# Mutations in a minibinder against a Bacillaceae tRNA methyltransferase

The target was a tRNA methyltransferase from Bacillaceae, possibly a single domain of it.

Target sequence: MGIFKQIVNNKINRMSVKELLKYSKKYDVSLTDTQAATLVNIMKEKKVDIFNVEERKELIKKIARVTDQQTARKINQLIQELIAK

Starting binder: SKKLTEEEKDIYLDIAFEALMLLIINKKKSKKYQKKLIKKFQKKAEKKYKSKVLKKYIRKFFKKLLKELD

The predicted pose of the binder on its target:
């Protein structure tokens, strides 16, 4: 069954700045408006298959560069929980 | 059955993703609590929209999601 994979990949790659800020607040991930906008632009430049290990690792590295290691670890944990579904 | 419009696909994806995120935020709660929360969210989502096709997709997604919680 691939419906959950399709939903996650489609949403991750098309998330708006407003949506990213909404989820960051809900899940206690601290993102500034500037950080959120930068991350959205990164996702626009190259779509990520979050279920591909190498692509996911590259995304987390980019998130760490935009934010910090602590924030990237929190986001990685949320992504891991989405993938486990 | 009939296909979703592009607008309806976006609504469906938003509803489905929100349901998955609800499970993540409540991961430490019991399966019984998680099922109750998901059923409540499904009911709210189905009431918001009039499209019969969209409602069928919503019901099908939630049927699968609830089965995964069993």
């Amino acid at each position: 069954m691939g419906i959950f994979k399709q939903i996650v990949n489609n949403k991750i790659n098309r998330m708006s700045v407003k949506e990213l800020l909404k989820y960051s607040k809900k899940y206690d991930v601290s993102l500034t408006d500037t950080q959120a906008a930068t991350l959205v632009n990164i996702m626009k430049e190259k779509k990520v298959d979050i279920f591909n290990v190498e692509e996911r690792k590259e995304l987390i590295k980019k998130i760490a560069r935009v934010t910090d290691q602590q924030t990237a670890r929190k986001i990685n944990q949320l992504i891991q929980e989405l993938i486990a579904k | 059955s009939k296909k979703l419009t592009e607008e309806e696909k976006d609504i469906y994806l938003d509803i489905a993703f929100e349901a998955l995120m609800l499970l993540i935020i409540n991961k430490k709660k019991s399966k019984k609590y998680q099922k109750k929360l998901i059923k409540k969210f499904q009911k709210k989502a189905e009431k918001k929209y009039k499209s019969k096709v969209l409602k069928k997709y919503i019901r099908k997604f939630f049927k699968k999601l609830l089965k995964e919680l069993d």

All structures and binding effects described here were computed, not measured.

## Trial 1: F61Y

Phe61, in binder helix 3, lay against target Phe4 and Ile7. The F61Y variant was predicted to gain affinity and became the incumbent. Tyr61 kept both contacts. Binder Tyr12, Glu18 and Leu20 gained packing, while Met21 lost touch with target Tyr27 and Leu82, a mixed exchange that did not clearly explain the gain.

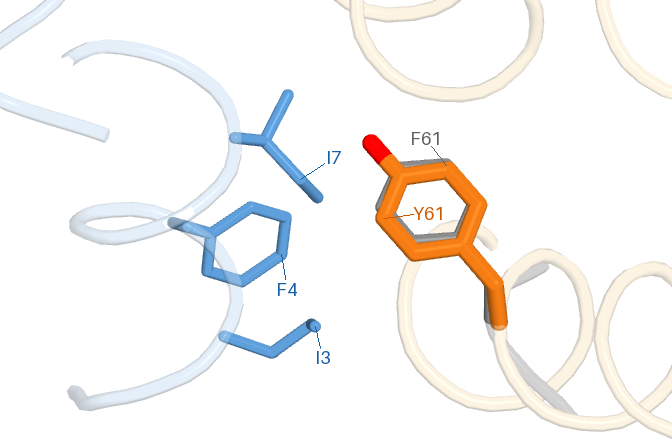
F61Y, with the old side chain gray, the new one orange, and target Ile3, Phe4 and Ile7 blue. Each close-up shows one of several predicted models, with close polar atoms joined by dashes; some don't hold up in repeat predictions, and the text doesn't count them.

## Trial 2: L20Q

Leu20, in binder helix 1, touched target Phe4. Incorporating L20Q sharply reduced predicted affinity, and the mutation was dropped. Gln20 still reached Phe4, but binder Phe17 lost target Met15, and binder Met21 traded target Tyr23 and Leu78 for Tyr27. A polar amide probably suited these hydrophobic surroundings poorly.

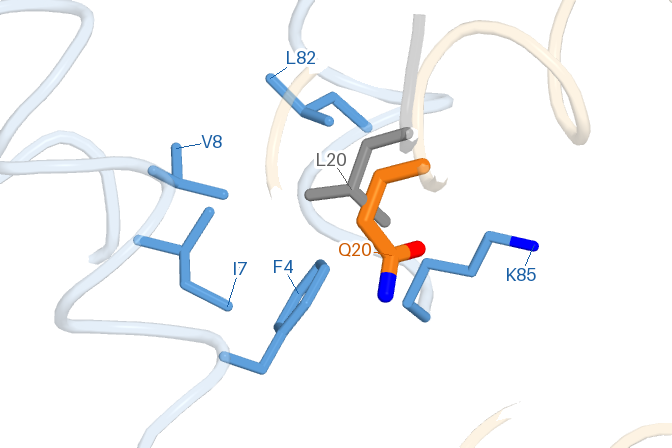
L20Q near target Phe4, Ile7, Val8 and Leu82.

## Trial 3: I25K

Ile25, late in binder helix 1, rested on target Lys26. With I25K, the design was likely a far better binder, and it replaced the incumbent. Lys25 hydrogen-bonded to the Lys26 backbone and lay against target Tyr27, with which binder Met21 regained contact. Lysine plausibly served twice, its amine reaching a backbone carbonyl and its methylenes covering the ring.

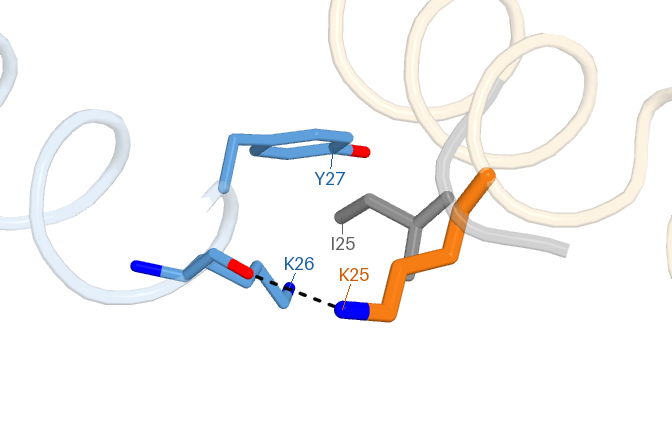
I25K beside target Lys26 and Tyr27.

## Trial 4: F17Y

Phe17, midway along binder helix 1, sat among target Ile7, Lys11, Met15, Tyr23 and Leu82. The F17Y variant performed far worse than the incumbent in the predictions and was discarded. The binder could no longer be placed reliably. The added hydroxyl may have lacked room or a polar partner in this largely hydrophobic pocket.

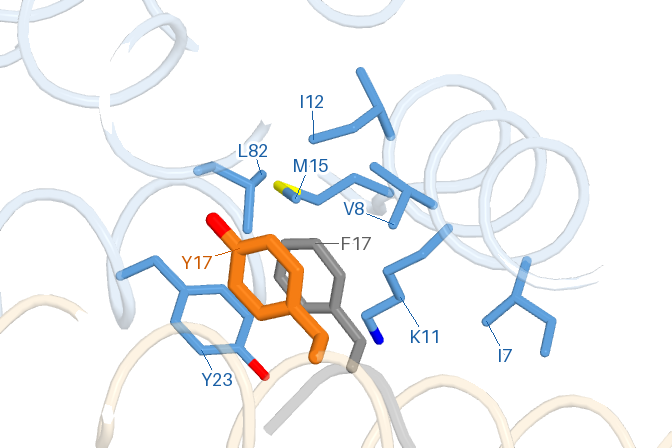
F17Y among target Ile7, Lys11, Met15, Tyr23 and Leu82.

## Trial 5: L13I

Leu13, in binder helix 1, contacted target Ile7, Asn10, Lys11 and Arg14. The L13I variant gained computed affinity and was carried forward. Ile13 kept the same partners, while Arg14 gained a salt bridge with binder Asp14, plus packing and a backbone hydrogen bond with binder Asp10. Branching nearer the backbone may have seated this stretch better against the arginine.

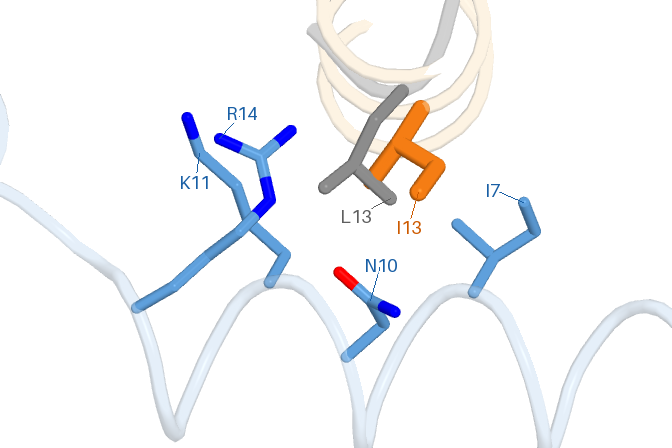
L13I with target Ile7, Asn10, Lys11 and Arg14.

## Trial 6: K27E

Lys27, in the loop after binder helix 1, lay against target Glu81 and formed a salt bridge with it. Incorporating K27E was predicted to reduce affinity greatly, so the incumbent stood. No dependable model of the complex emerged. Reversing the charge probably turned attraction to Glu81 into repulsion.

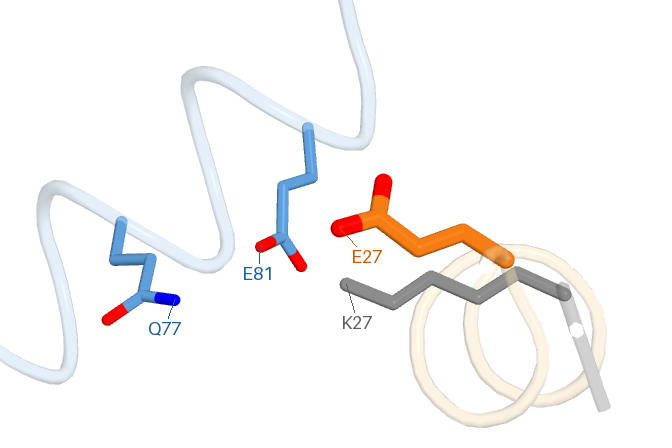
K27E near target Gln77 and Glu81.

## Trial 7: D10N

Asp10, in binder helix 1, met target Arg14 through packing and a backbone hydrogen bond. D10N left the binder likely on par with the incumbent and was not adopted. Asn10 preserved both interactions, and binder Leu20 picked up target Lys85. The negative charge at position 10 thus appeared dispensable.

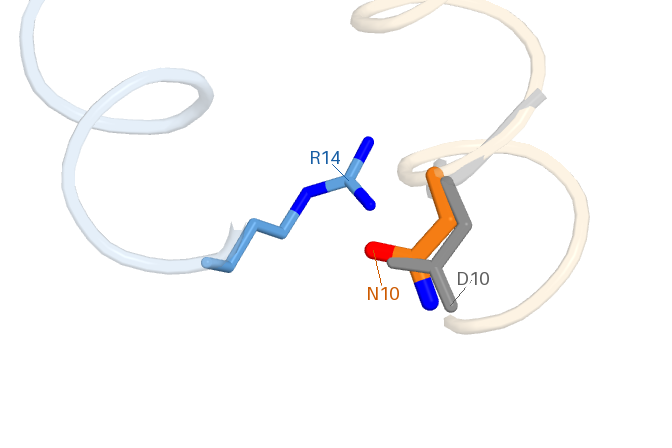
D10N beside target Arg14.

## Trial 8: K39R

Lys39, in binder helix 2, had no lasting contact with the target. In the predictions, the K39R variant performed about as well as the incumbent, which was retained. Arg39 found no stable partner either, consistent with a conservative swap outside the interface. Binder Asp10 lost its backbone hydrogen bond to target Arg14 without evident cost.

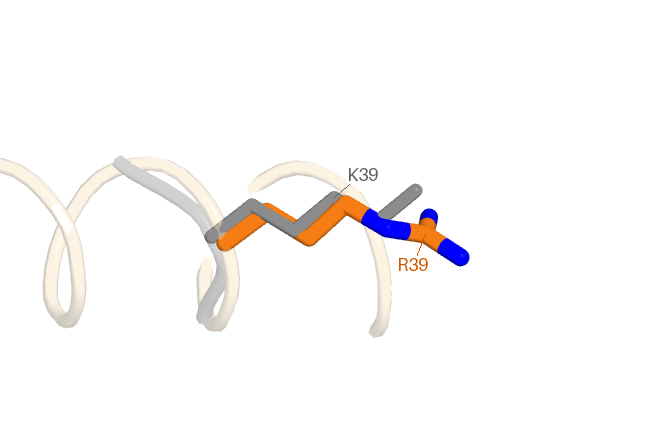
K39R, with no target residue close enough to show.

## Trial 9: M21W

Met21, in binder helix 1, nestled against target Tyr23, Tyr27 and Leu82 and made a backbone hydrogen bond to Tyr27. The M21W variant was expected to lose much affinity and was rejected. Trp21 retained only Leu82. Binder Asp10 and Asp14 lost their interactions with target Arg14, and binder Lys9 and Lys25 approached like charges on the target. The rigid indole probably could not fit where flexible methionine had.

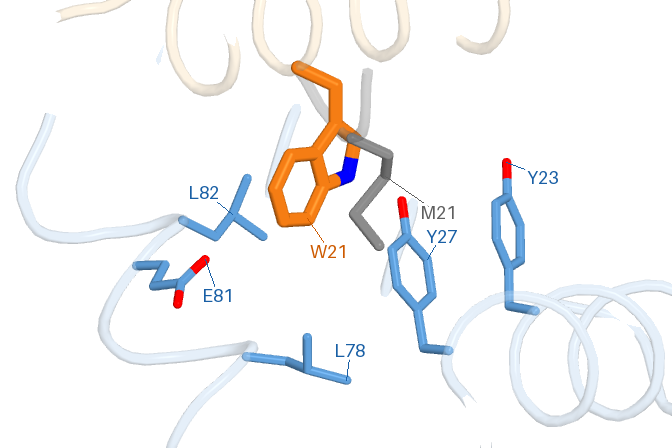
M21W among target Tyr23, Tyr27, Leu78 and Leu82.

## Trial 10: I13H

Binder Ile13 touched target Ile7, Asn10, Lys11 and Arg14. Incorporating I13H reduced modelled affinity, and isoleucine stayed. His13 kept Ile7 and Asn10, hydrogen-bonding to the latter, but lost Lys11 and Arg14. Binder Asp10 also parted from Arg14. The new bond apparently did not repay the lost packing.

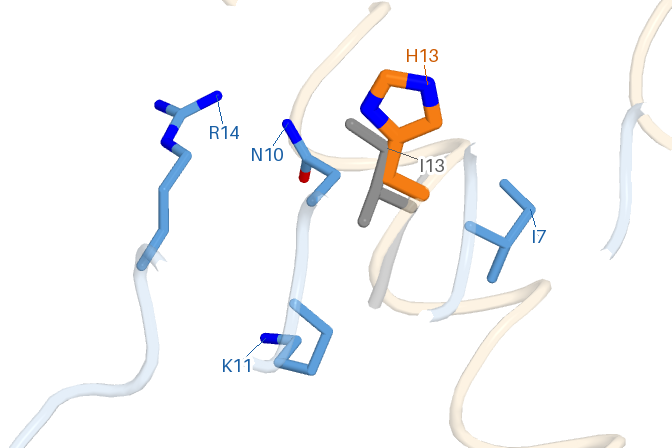
I13H with target Ile7, Asn10, Lys11 and Arg14.

## Trial 11: E7K

Glu7, early in binder helix 1, made no persistent target contact. The binder carrying E7K was likely comparable to the incumbent, which remained in place. Lys7 also stayed unengaged and no other contacts shifted, suggesting that charge mattered little here.

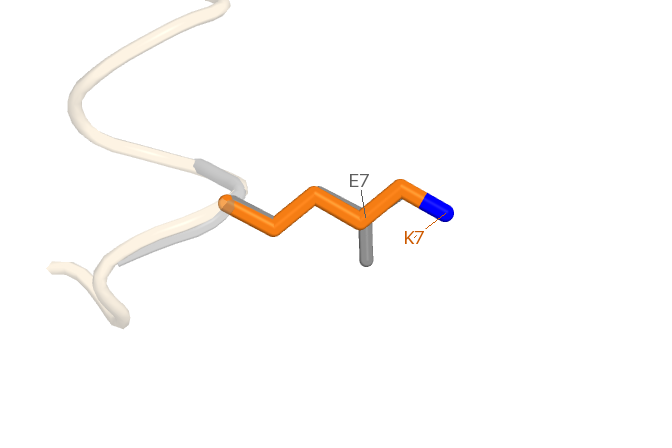
E7K, with no target residue near enough to draw.

## Trial 12: K25E

Binder Lys25 hydrogen-bonded to the backbone of target Lys26 and leaned on target Tyr27. The K25E variant was computed to perform worse than the incumbent and was set aside. Glu25 formed a salt bridge with Lys26 and both touched and hydrogen-bonded to Tyr27. These bonds seemingly did not offset losing the backbone hydrogen bond, which a carboxylate cannot donate, and the links from binder Asp10 and Asp14 to target Arg14.

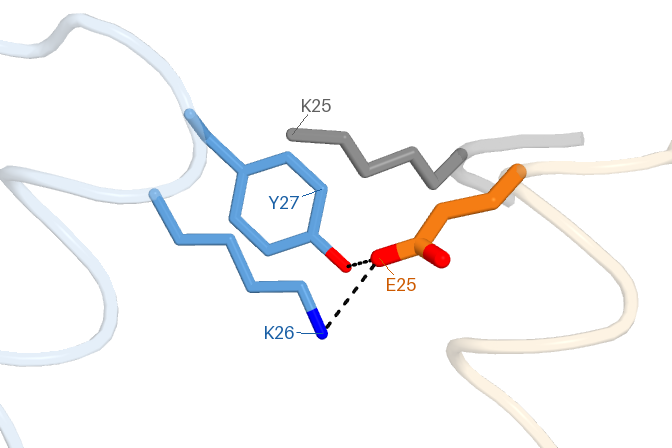
K25E beside target Lys26 and Tyr27.

## Trial 13: F17V

Binder Phe17 now contacted target Lys11, Met15, Tyr23 and Leu82. The F17V variant suffered a large predicted loss of affinity and was not kept. Its position on the target was too uncertain to assign contacts. Valine was probably too small for the pocket, which, given F17Y, seemed to require both bulk and a nonpolar tip.

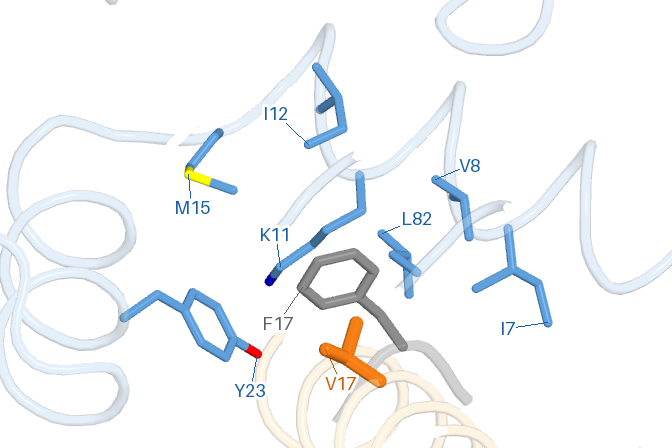
F17V among target Lys11, Met15, Tyr23 and Leu82.

## Trial 14: I24K

Ile24, in binder helix 1, rested against target Glu81 and Leu82. Incorporating I24K lowered expected affinity, leaving the incumbent unchanged. Lys24 kept Leu82 and hydrogen-bonded to the backbones of target Glu81 and Ala84, while target Arg14 exchanged binder Asp10 and Asp14 for binder Glu6. Such distant changes suggested that the helix had settled less favorably without the compact hydrophobic side chain.

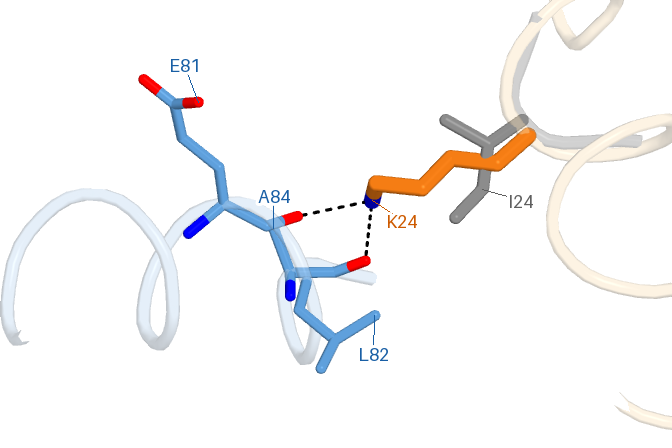
I24K near target Glu81, Leu82 and Ala84, with the old binder superimposed on the new pose.

## Trial 15: E68K

Glu68, in binder helix 3, touched target Phe4. With E68K, the binder was likely level with the incumbent, and glutamate was retained. Lys68 still met Phe4, and binder Leu20 reached target Lys85. The Phe4 contact probably relied on the aliphatic stem that both side chains share.

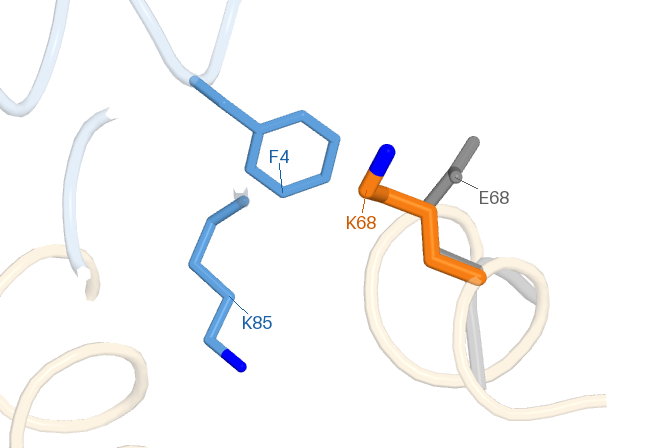
E68K with target Phe4 and Lys85.

## Trial 16: I13S

Binder Ile13 spanned target Ile7, Asn10, Lys11 and Arg14. The I13S variant was predicted to perform far worse than the incumbent and was discarded. Ser13 made only a hydrogen bond to Asn10, and binder Asp10 no longer packed against Arg14. Serine gave up more packing than histidine had, which plausibly explained its larger penalty.

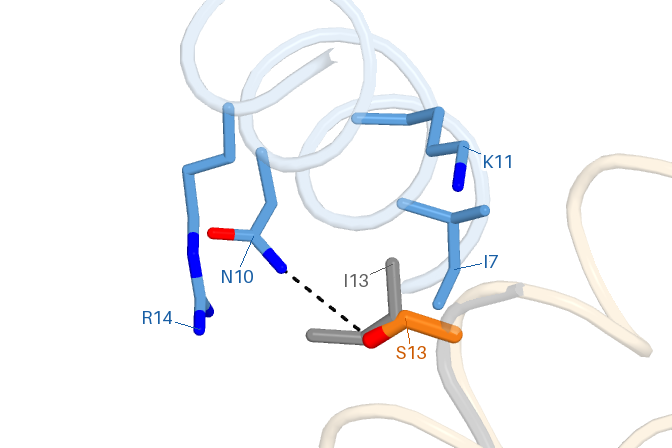
I13S with target Ile7, Asn10, Lys11 and Arg14.

## L13I+I25K+F61Y

The best design overall carried L13I+I25K+F61Y. It was predicted to bind far better than the starting binder, with a confidently modelled interface.

Final binder: SKKLTEEEKDIYIDIAFEALMLLIKNKKKSKKYQKKLIKKFQKKAEKKYKSKVLKKYIRKYFKKLLKELD

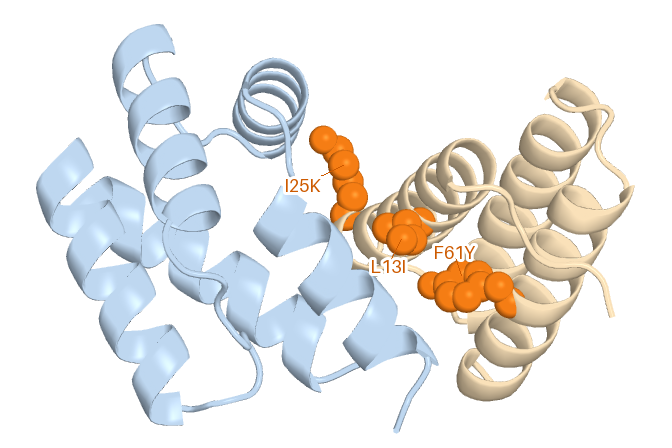
The final complex, with the target pale blue, the binder pale orange and the L13I+I25K+F61Y side chains as orange spheres.

The predictions favored a closely fitted hydrophobic face on binder helix 1: Ile13 against target Ile7, Asn10, Lys11 and Arg14; Phe17 among target Met15, Tyr23 and Leu82; flexible Met21 against target Tyr23 and Tyr27; and nonpolar residues at 20 and 24. At the edge, they favored binder Lys25 for the target Lys26 backbone and binder Lys27 opposite target Glu81. In binder helix 3, tyrosine was preferred to phenylalanine at 61, beside target Phe4.

The substitutions tried at binder positions 7, 10, 39 and 68 made little computed difference. The predictions argued against polar replacements at 13, 20 and 24, a smaller or hydroxylated side chain at 17, tryptophan at 21, and negative charge at 25 or 27.